# Design review: a nanobody against a glutaredoxin domain-containing protein

The target is a glutaredoxin domain-containing protein from Gammaproteobacteria.

Target sequence: MIEIWSKPNCVFCDKAEMLCKMKSLEYKKYMLDVDYSREDFMEKFPEARTFPQITMDGNYIGGFTELDAHLA

Starting nanobody, numbered sequentially along the chain: QVQLVETGGGLVQAGGSLRLSCVASGGISSIGDMGWFRQAPGKERDFVAGIDWYTGGTYYQDSVKGRFTISRDNAKNTVYLQMNSLKPEDTAVYYCKAVDGDYVLPEPGPGVWGRGTLVTVSS

Folding the sequences together gives this model.
């Protein structure tokens, strides 16, 4: 299960979701200020500098670049 | 590229109010977050308040919560900072910052800065 912490107008958020769809992977997408707050994001991912942030089976893997590399 | 212009700075007595404006122009479709930072003399530039351009979600440094309100007018491509109950320690140059949707605003890093507007709070 891939989980994607996303926001609107985010190019790599869109790319991460598309990558999951193209590889037919099961995923959940959470949307900023709908499913979680900015404060929740910073608390969960205190060193994050970008969106999205991604977990796989509950384990932190990073952003889009890390997801892309993990699935290669 | 996006350009940011701040207005509304000035001299105000303690307890007073000011409203800062930041107008964005140019490549505004790429903006994700906008916000305000401030730099007092001899100090680093510190985060004050931010707003997600699309969701309208706001977030604040603890020291300004309850006194400052950030808001937006998407039709005017403008972000406002309403500053109430001003204190001498709020004296600083206030900078508007915008980042692309992929970036977290409060971090120093990629983004576009305005030139700043001086706010002076006298006792």
């Amino acid at each position: 299960m891939i989980e994607i912490w996303s926001k609107p107008n985010c190019v790599f958020c869109d790319k991460a979701e598309m990558l999951c769809k193209m590889k037919s992977l099961e995923y959940k997408k959470y949307m900023l200020d709908v499913d979680y707050s900015r404060e929740d994001f910073m608390e969960k991912f205190p060193e994050a500098r970008t969106f999205p942030q991604i977990t796989m089976d509950g384990n932190y893997i990073g952003g889009f670049t890390e997801l892309d590399a993990h699935l290669a | 590229q996006v350009q940011l212009v701040e207005t509304g700075g000035g001299l105000v007595q303690a307890g007073g109010s000011l409203r800062l404006s930041c107008v964005a122009s140019g490549g505004i479709s790429s903006i994700g977050d906008m916000g305000w930072f401030r730099q007092a003399p001899g100090k680093e530039r510190d985060f004050v308040a931010g707003i997600d351009w699309y969701t309208g979600g706001t977030y604040y440094q603890d020291s300004v919560k309850g006194r400052f309100t950030i808001s937006r007018d998407n039709a005017k491509n403008t972000v406002y900072l309403q500053m109430n109950s001003l204190k001498p320690e709020d004296t600083a140059v206030y900078y508007c910052k915008a980042v692309d949707g992929d970036y977290v605003l409060p971090e120093p890093g990629p983004g576009v800065w305005g030139r700043g507007t001086l706010v002076t709070v006298s006792s």

All structures and effects described here come from computation, and none has been measured in an experiment.

## The loops facing target K7, R38 and F51

Design 1 makes the substitutions D33→W + P108→Y. Binder D33, in CDR1, forms salt bridges with target K7 and R38, while P108, in CDR3, has no steady contact. Introducing the pair is predicted to leave binding about the same, so the starting nanobody remains the running best. Neither new ring settles against the target. Binder V104 gains contacts with target R38 and F41, and binder E107 pairs with R38, but binder D52 loses its bridge to R38 and binder D102 its hydrogen bonds to target V11 and F12. The gains and losses may cancel.

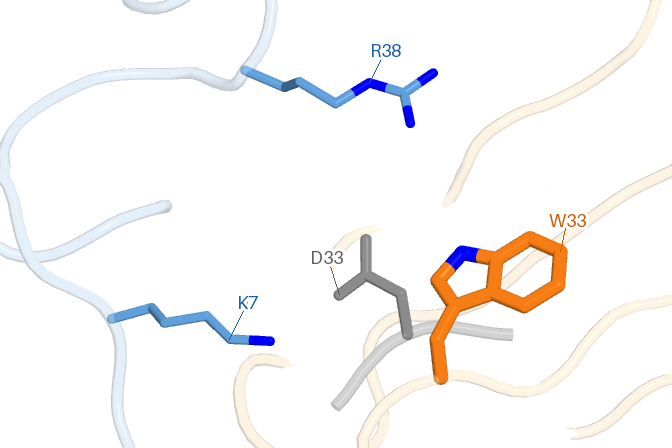
D33→W beside target K7 and R38, with the old side chain gray, the new one orange and the target's residues blue. Only one of the repeated predictions is pictured each time, with dashes for its possible hydrogen bonds; only those that persist from model to model count as bonds in the text.

Design 2 tries D52→F + G57→L + D102→E. In CDR2, binder D52 bridges to target K7 and R38, and G57 grazes target D33. Binder D102 lies against target C10, V11 and F12 and hydrogen-bonds to the backbone of V11, F12 and F51. Relative to the running best, the combination seems to disfavor the modelled complex. No reliable binding position emerges. Lost charge pairing at position 52 is one possible cause, but the substitutions cannot be separated.

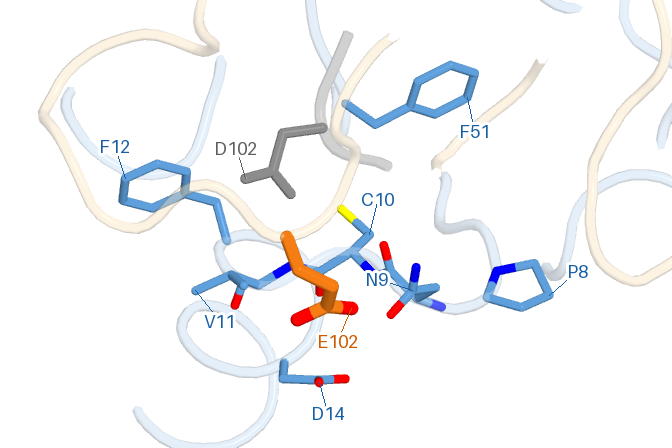
D102→E laid onto the earlier design's pose, near target C10, V11, F12 and F51.

Design 3 combines S30→E + D33→W, replacing a serine that brushes target N9 and the aspartate paired with target K7 and R38. Swap these in and the nanobody ends up a weaker predicted binder. Its placement is uncertain, so contacts cannot explain why it fares differently from design 1.

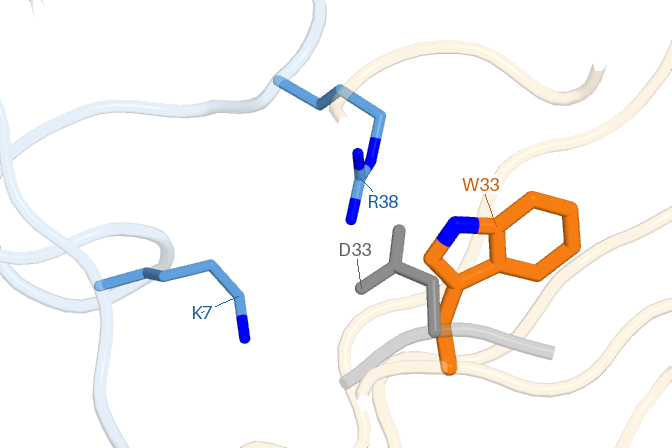
D33→W with target K7 and R38.

Design 4 makes G101→D alone, at a CDR3 glycine whose backbone hydrogen-bonds to target K7. Put simply, the binder is expected to stick less tightly. The complex is not reliably placed. An acid near a lysine looks attractive, but this position may lack room for a side chain or need a backbone shape that favors glycine.

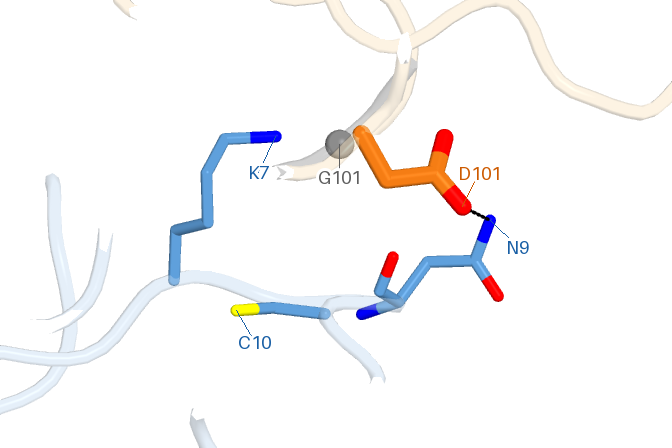
G101→D with target K7, N9 and C10.

Design 5 makes D33→W + D102→G + P108→Y. It repeats design 1 and also removes the binder aspartate that lies against target C10, V11 and F12. The prediction is that this is probably a better binder, and all three substitutions enter the running best. G102 keeps the backbone hydrogen bond to target F51, binder V104 again gains target R38 and F41, and W33 and Y108 still have no steady partners. The comparison with design 1 isolates D102→G as the helpful change in this background. There the aspartate has already lost its bonds to V11 and F12, so removing it may avoid burying a poorly satisfied charge.

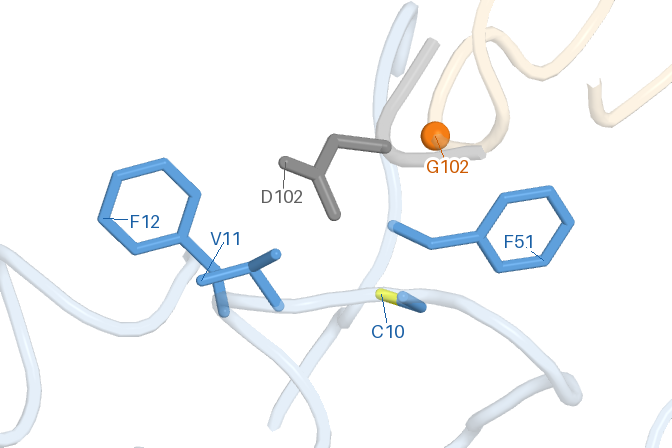
D102→G with target C10, V11, F12 and F51.

## The target's K7 to N9 loop and the helix at R38

Design 6 tries I31→L + Y54→S. In the running best, binder I31 only skims target N9, and Y54 rests on target P8 and N9. The pair may render the binder more potent, according to the prediction, and both are carried forward. L31 and S54 keep the same partners, while binder L105 gains contact with target R49. A smaller residue at 54 might let the binder seat differently, though neither substitution is tested alone.

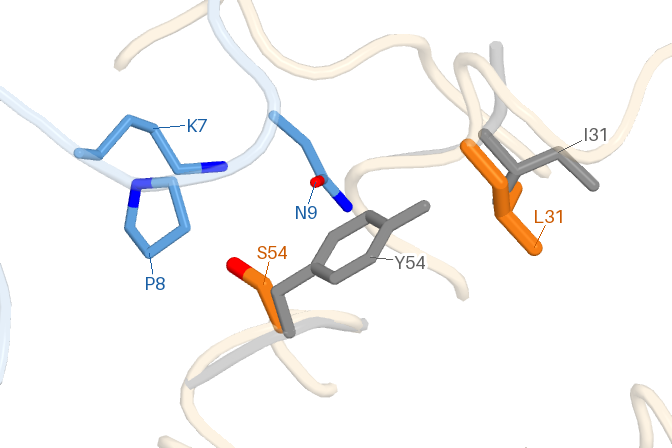
Y54→S and I31→L with target K7, P8 and N9.

Design 7 makes L105→G, removing a CDR3 side chain that lies against target R38, M42 and R49. Introducing it is predicted to raise binding greatly, and it joins the running best. G105 only grazes R38, but binder W33 now settles against target K7, L32 and R38. The leucine may have been holding the surfaces apart, or glycine may let the loop relax. Either would allow the broad tryptophan ring to cover L32 and the nonpolar stems of the two basic residues.

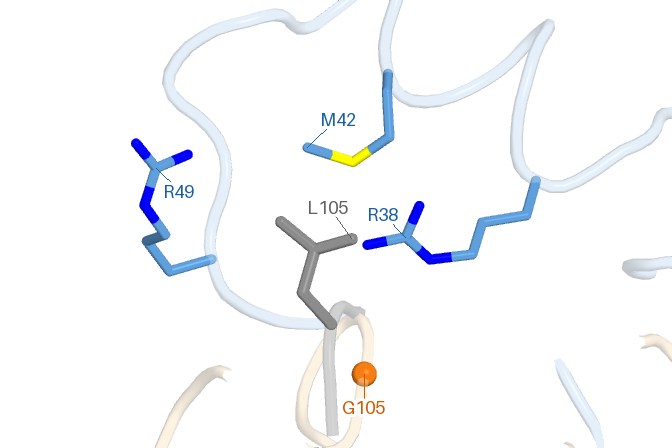
L105→G with target R38, M42 and R49.

Design 8 tries G101→R, at the glycine whose backbone bonds to target K7. Relative to the running best, it seems to strongly disfavor complex formation in the prediction. No dependable arrangement is found. Arginine brings positive charge near K7, but aspartate is also unfavorable here, so the loss of glycine is the likelier common cause.

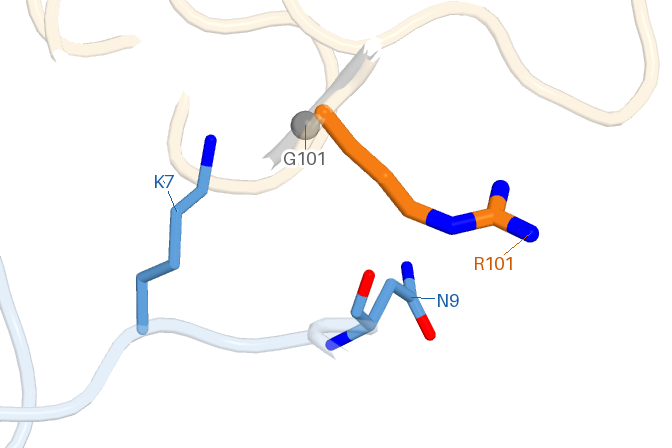
G101→R with target K7 and N9.

Design 9 combines S30→E + D52→E. Binder S30 lightly touches target N9, and D52 forms a salt bridge with target K7. Swap in the two glutamates and the nanobody ends up a stronger predicted binder, which becomes the running best. E30 now rests against N9, and E52 keeps the salt bridge while also lying against K7. Longer reach plausibly helps at both sites, although the credit cannot be divided. S30→E also appears in design 3, so that earlier loss is no general verdict on glutamate here.

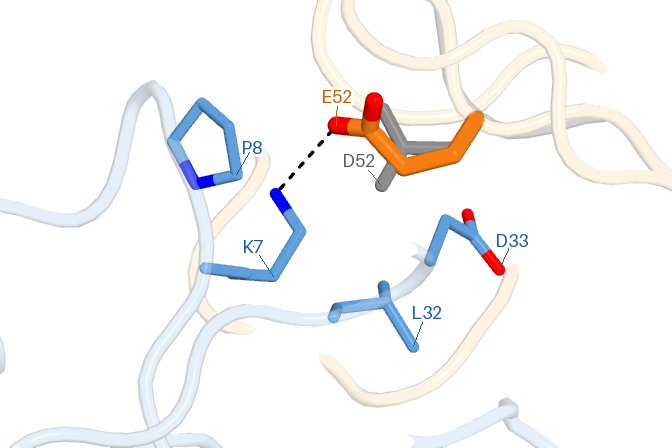
D52→E with target K7, P8, L32 and D33.

Design 10 makes G101→Q, placing a neutral side chain on the backbone that bonds to target K7. Put simply, the binder is predicted to stick far less tightly. Q101 keeps that bond, touches target N9 and C10, and hydrogen-bonds to the backbone of target V11. Meanwhile, binder W33 loses target K7 and L32. Making room for glutamine appears to shift the binder, at a cost that the new contacts do not repay.

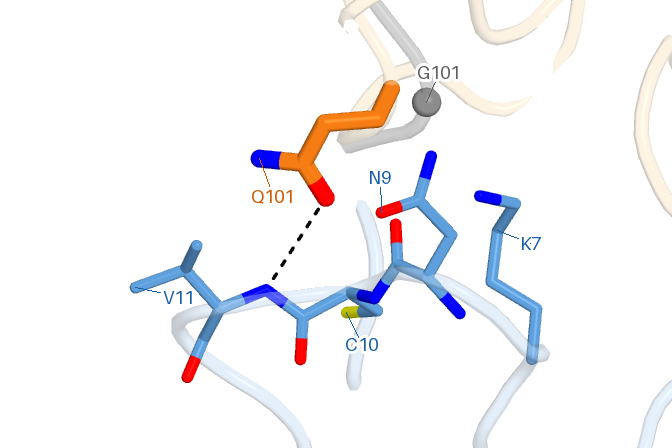
G101→Q with target K7, N9, C10 and V11.

Design 11 tries E30→S + W33→N + Y108→D. Binder E30 touches target N9, W33 covers target K7, L32 and R38, and Y108 by now rests on target R49. The computed verdict is probably a much worse binder. There is no trustworthy structure to inspect, but replacing two aromatic rings with small polar groups likely gives up useful packing.

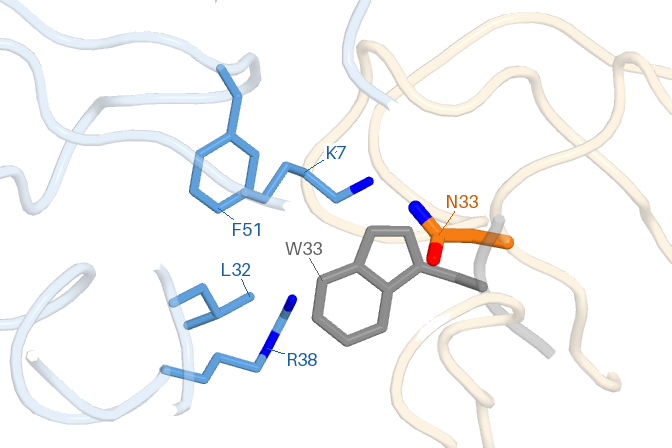
W33→N with target K7, L32, R38 and F51.

## The target patch around F41, M42 and F51

Design 12 makes G101→I + V104→P. Binder G101 bonds to target K7. Binder V104 nestles among target F41, M42, A48, R49, T50 and F51, and its backbone hydrogen-bonds to target R38 and R49. The pair may render the binder far less potent, as modelled, and its position is unresolved. Proline lacks the amide hydrogen that backbone pairing with R49 may need, though losing G101 could be enough by itself.

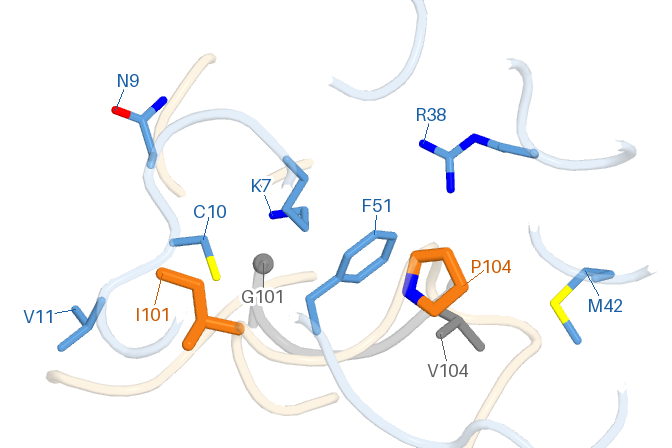
V104→P and G101→I with target K7, N9, R38, M42 and F51.

Design 13 tries E30→L + V104→F, changing the contact with target N9 and the valine in that largely nonpolar patch. Introducing them is predicted to lower binding sharply. L30 has no steady partner. F104 keeps the backbone bonds and leans on target R38, but no longer touches target A48 or T50, and binder Y59 loses its hydrogen bond to R38. The ring may be too large to sit as valine does, and the lost N9 contact may add to the cost.

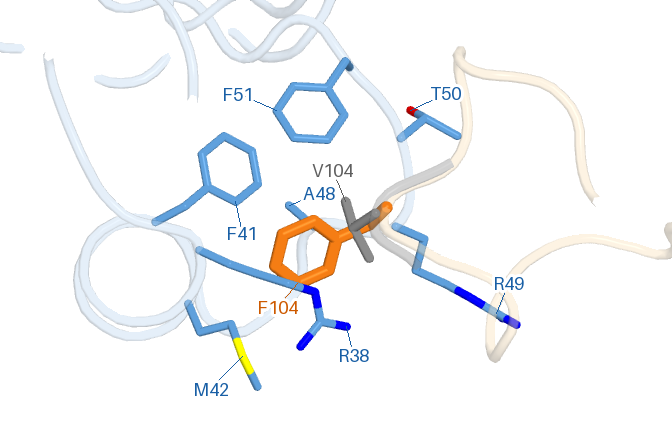
V104→F with target R38, F41, M42, A48, R49, T50 and F51.

Design 14 combines G102→T + V104→Y, at binder residues whose backbones pair with target F51 and R49, respectively. Relative to the running best, this seems to strongly disfavor the predicted complex. No clear binding mode emerges. Added bulk at either site could keep the two backbones from meeting.

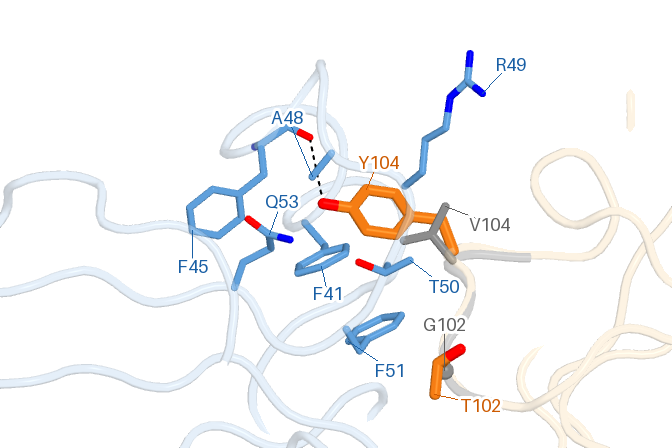
V104→Y and G102→T with target F41, A48, R49, T50 and F51.

## The flanks at target N9, R49 and T50

Design 15 makes G101→S + Y108→G. Binder G101 bonds to target K7, and Y108 lies against target R49. Swap these in and the nanobody ends up a much weaker binder in the prediction, with no settled placement. Even serine may be too much at 101, but removing the tyrosine ring is an equally available explanation.

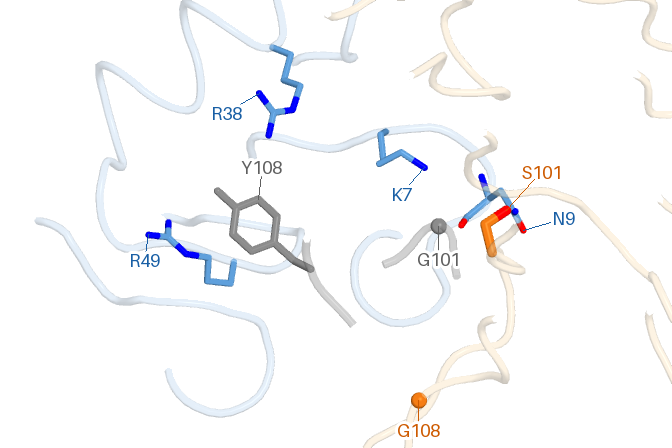
G101→S and Y108→G laid onto the earlier design's pose, with target K7, N9, R38 and R49.

Design 16 tries E30→D + Y59→E + Y103→S. Binder E30 touches target N9, Y59 lies against and hydrogen-bonds to target R38, and Y103 rests on target T50. Put simply, this binder is expected to hold on far less tightly. Its geometry is uncertain. All three side chains get shorter, and any attraction between E59 and R38 apparently fails to make up for the lost reach.

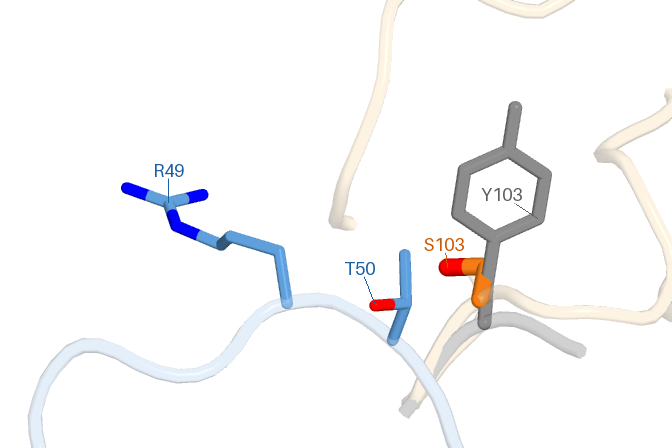
Y103→S with target R49 and T50.

Design 17 combines L31→K + S54→T + G101→R. Binder L31 skims target N9, S54 touches target P8, and G101 bonds to target K7. The prediction marks this as probably a far worse binder. K31 and T54 keep their predecessors' contacts, and R101 retains the K7 bond while adding packing and a hydrogen bond with N9. As in design 10, however, binder W33 loses target K7 and L32. Since G101→R alone is very unfavorable in design 8, it is the likeliest cause.

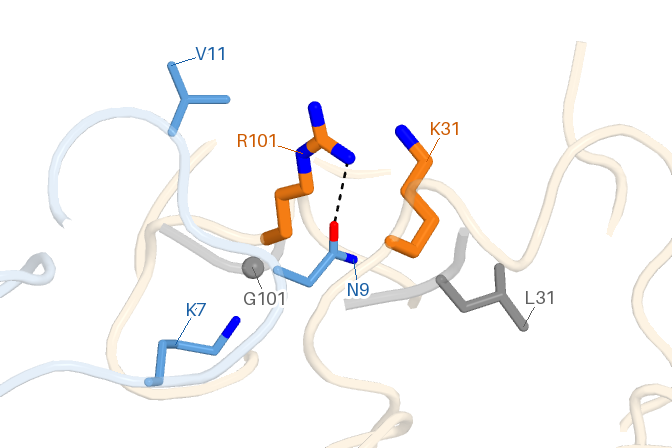
G101→R and L31→K with target K7, N9 and V11.

Design 18 makes Y103→D + Y108→E, replacing the tyrosines that rest on target T50 and R49. The two acids may render the binder far less potent in computed binding, and no reliable complex results. Although R49 is basic, negative charge seems a poor replacement for aromatic surface along this flank.

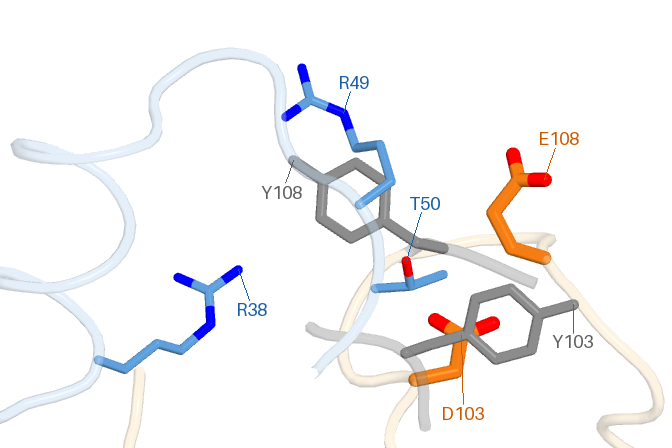
Y103→D and Y108→E laid onto the earlier design's pose, with target R38, R49 and T50.

Design 19 tries G32→A + Y103→R. Binder G32 brushes target N9, and Y103 lies against target T50. Introducing the pair is predicted to lower binding greatly, leaving the placement in doubt. Arginine could lose the ring's packing or be repelled by target R49, and alanine could disturb CDR1 next to W33. These possibilities are not separated.

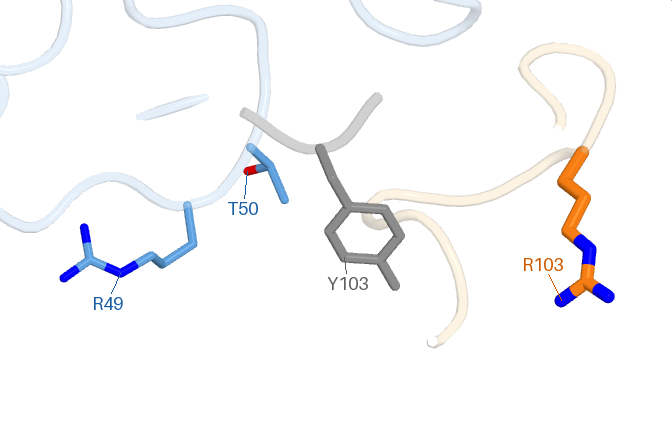
Y103→R laid onto the earlier design's pose, with target R49 and T50.

## The whole interface

The overall best is design 9, which has a confidently modelled interface and is predicted to bind far better than the starting nanobody. It carries S30→E + I31→L + D33→W + D52→E + Y54→S + D102→G + L105→G + P108→Y.

Its sequence: QVQLVETGGGLVQAGGSLRLSCVASGGISELGWMGWFRQAPGKERDFVAGIEWSTGGTYYQDSVKGRFTISRDNAKNTVYLQMNSLKPEDTAVYYCKAVDGGYVGPEYGPGVWGRGTLVTVSS

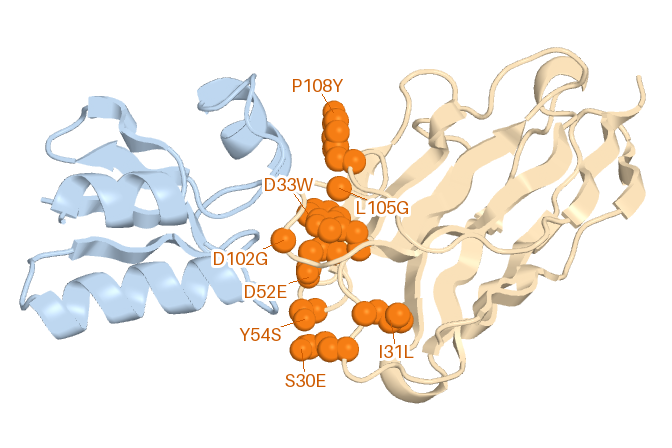
The whole final complex, with the target pale blue, the binder pale orange and side chains that differ from the start shown as orange spheres.

The predictions favor a CDR3 that brings its backbone close to the target. Glycine is preferred at binder 101 and 102, which bond to target K7 and F51, and at 105, where losing leucine brings W33 into contact. These are the best isolated preferences. Binder 104 appears to need a compact nonpolar residue such as valine, fitting among target F41, M42 and F51 while pairing with the backbone of R49.

Around that core, the evidence comes from combined substitutions and modelled contacts. It favors aromatic binder residues: W33 over target K7, L32 and R38, Y59 at target R38, Y103 at target T50 and Y108 at target R49. Binder E52 and E107 supply salt bridges to target K7 and R38, and binder E30 reaches target N9. The small polar binder residues S54 and T55 sit against target P8, with T55 hydrogen-bonding to target D33.

The predictions argue against adding a side chain at binder 101, placing proline or a large ring at 104, and trading the interface aromatics for small or charged residues. They also warn against judging a substitution by its own new contacts, especially when W33 loses its seat on the target in exchange.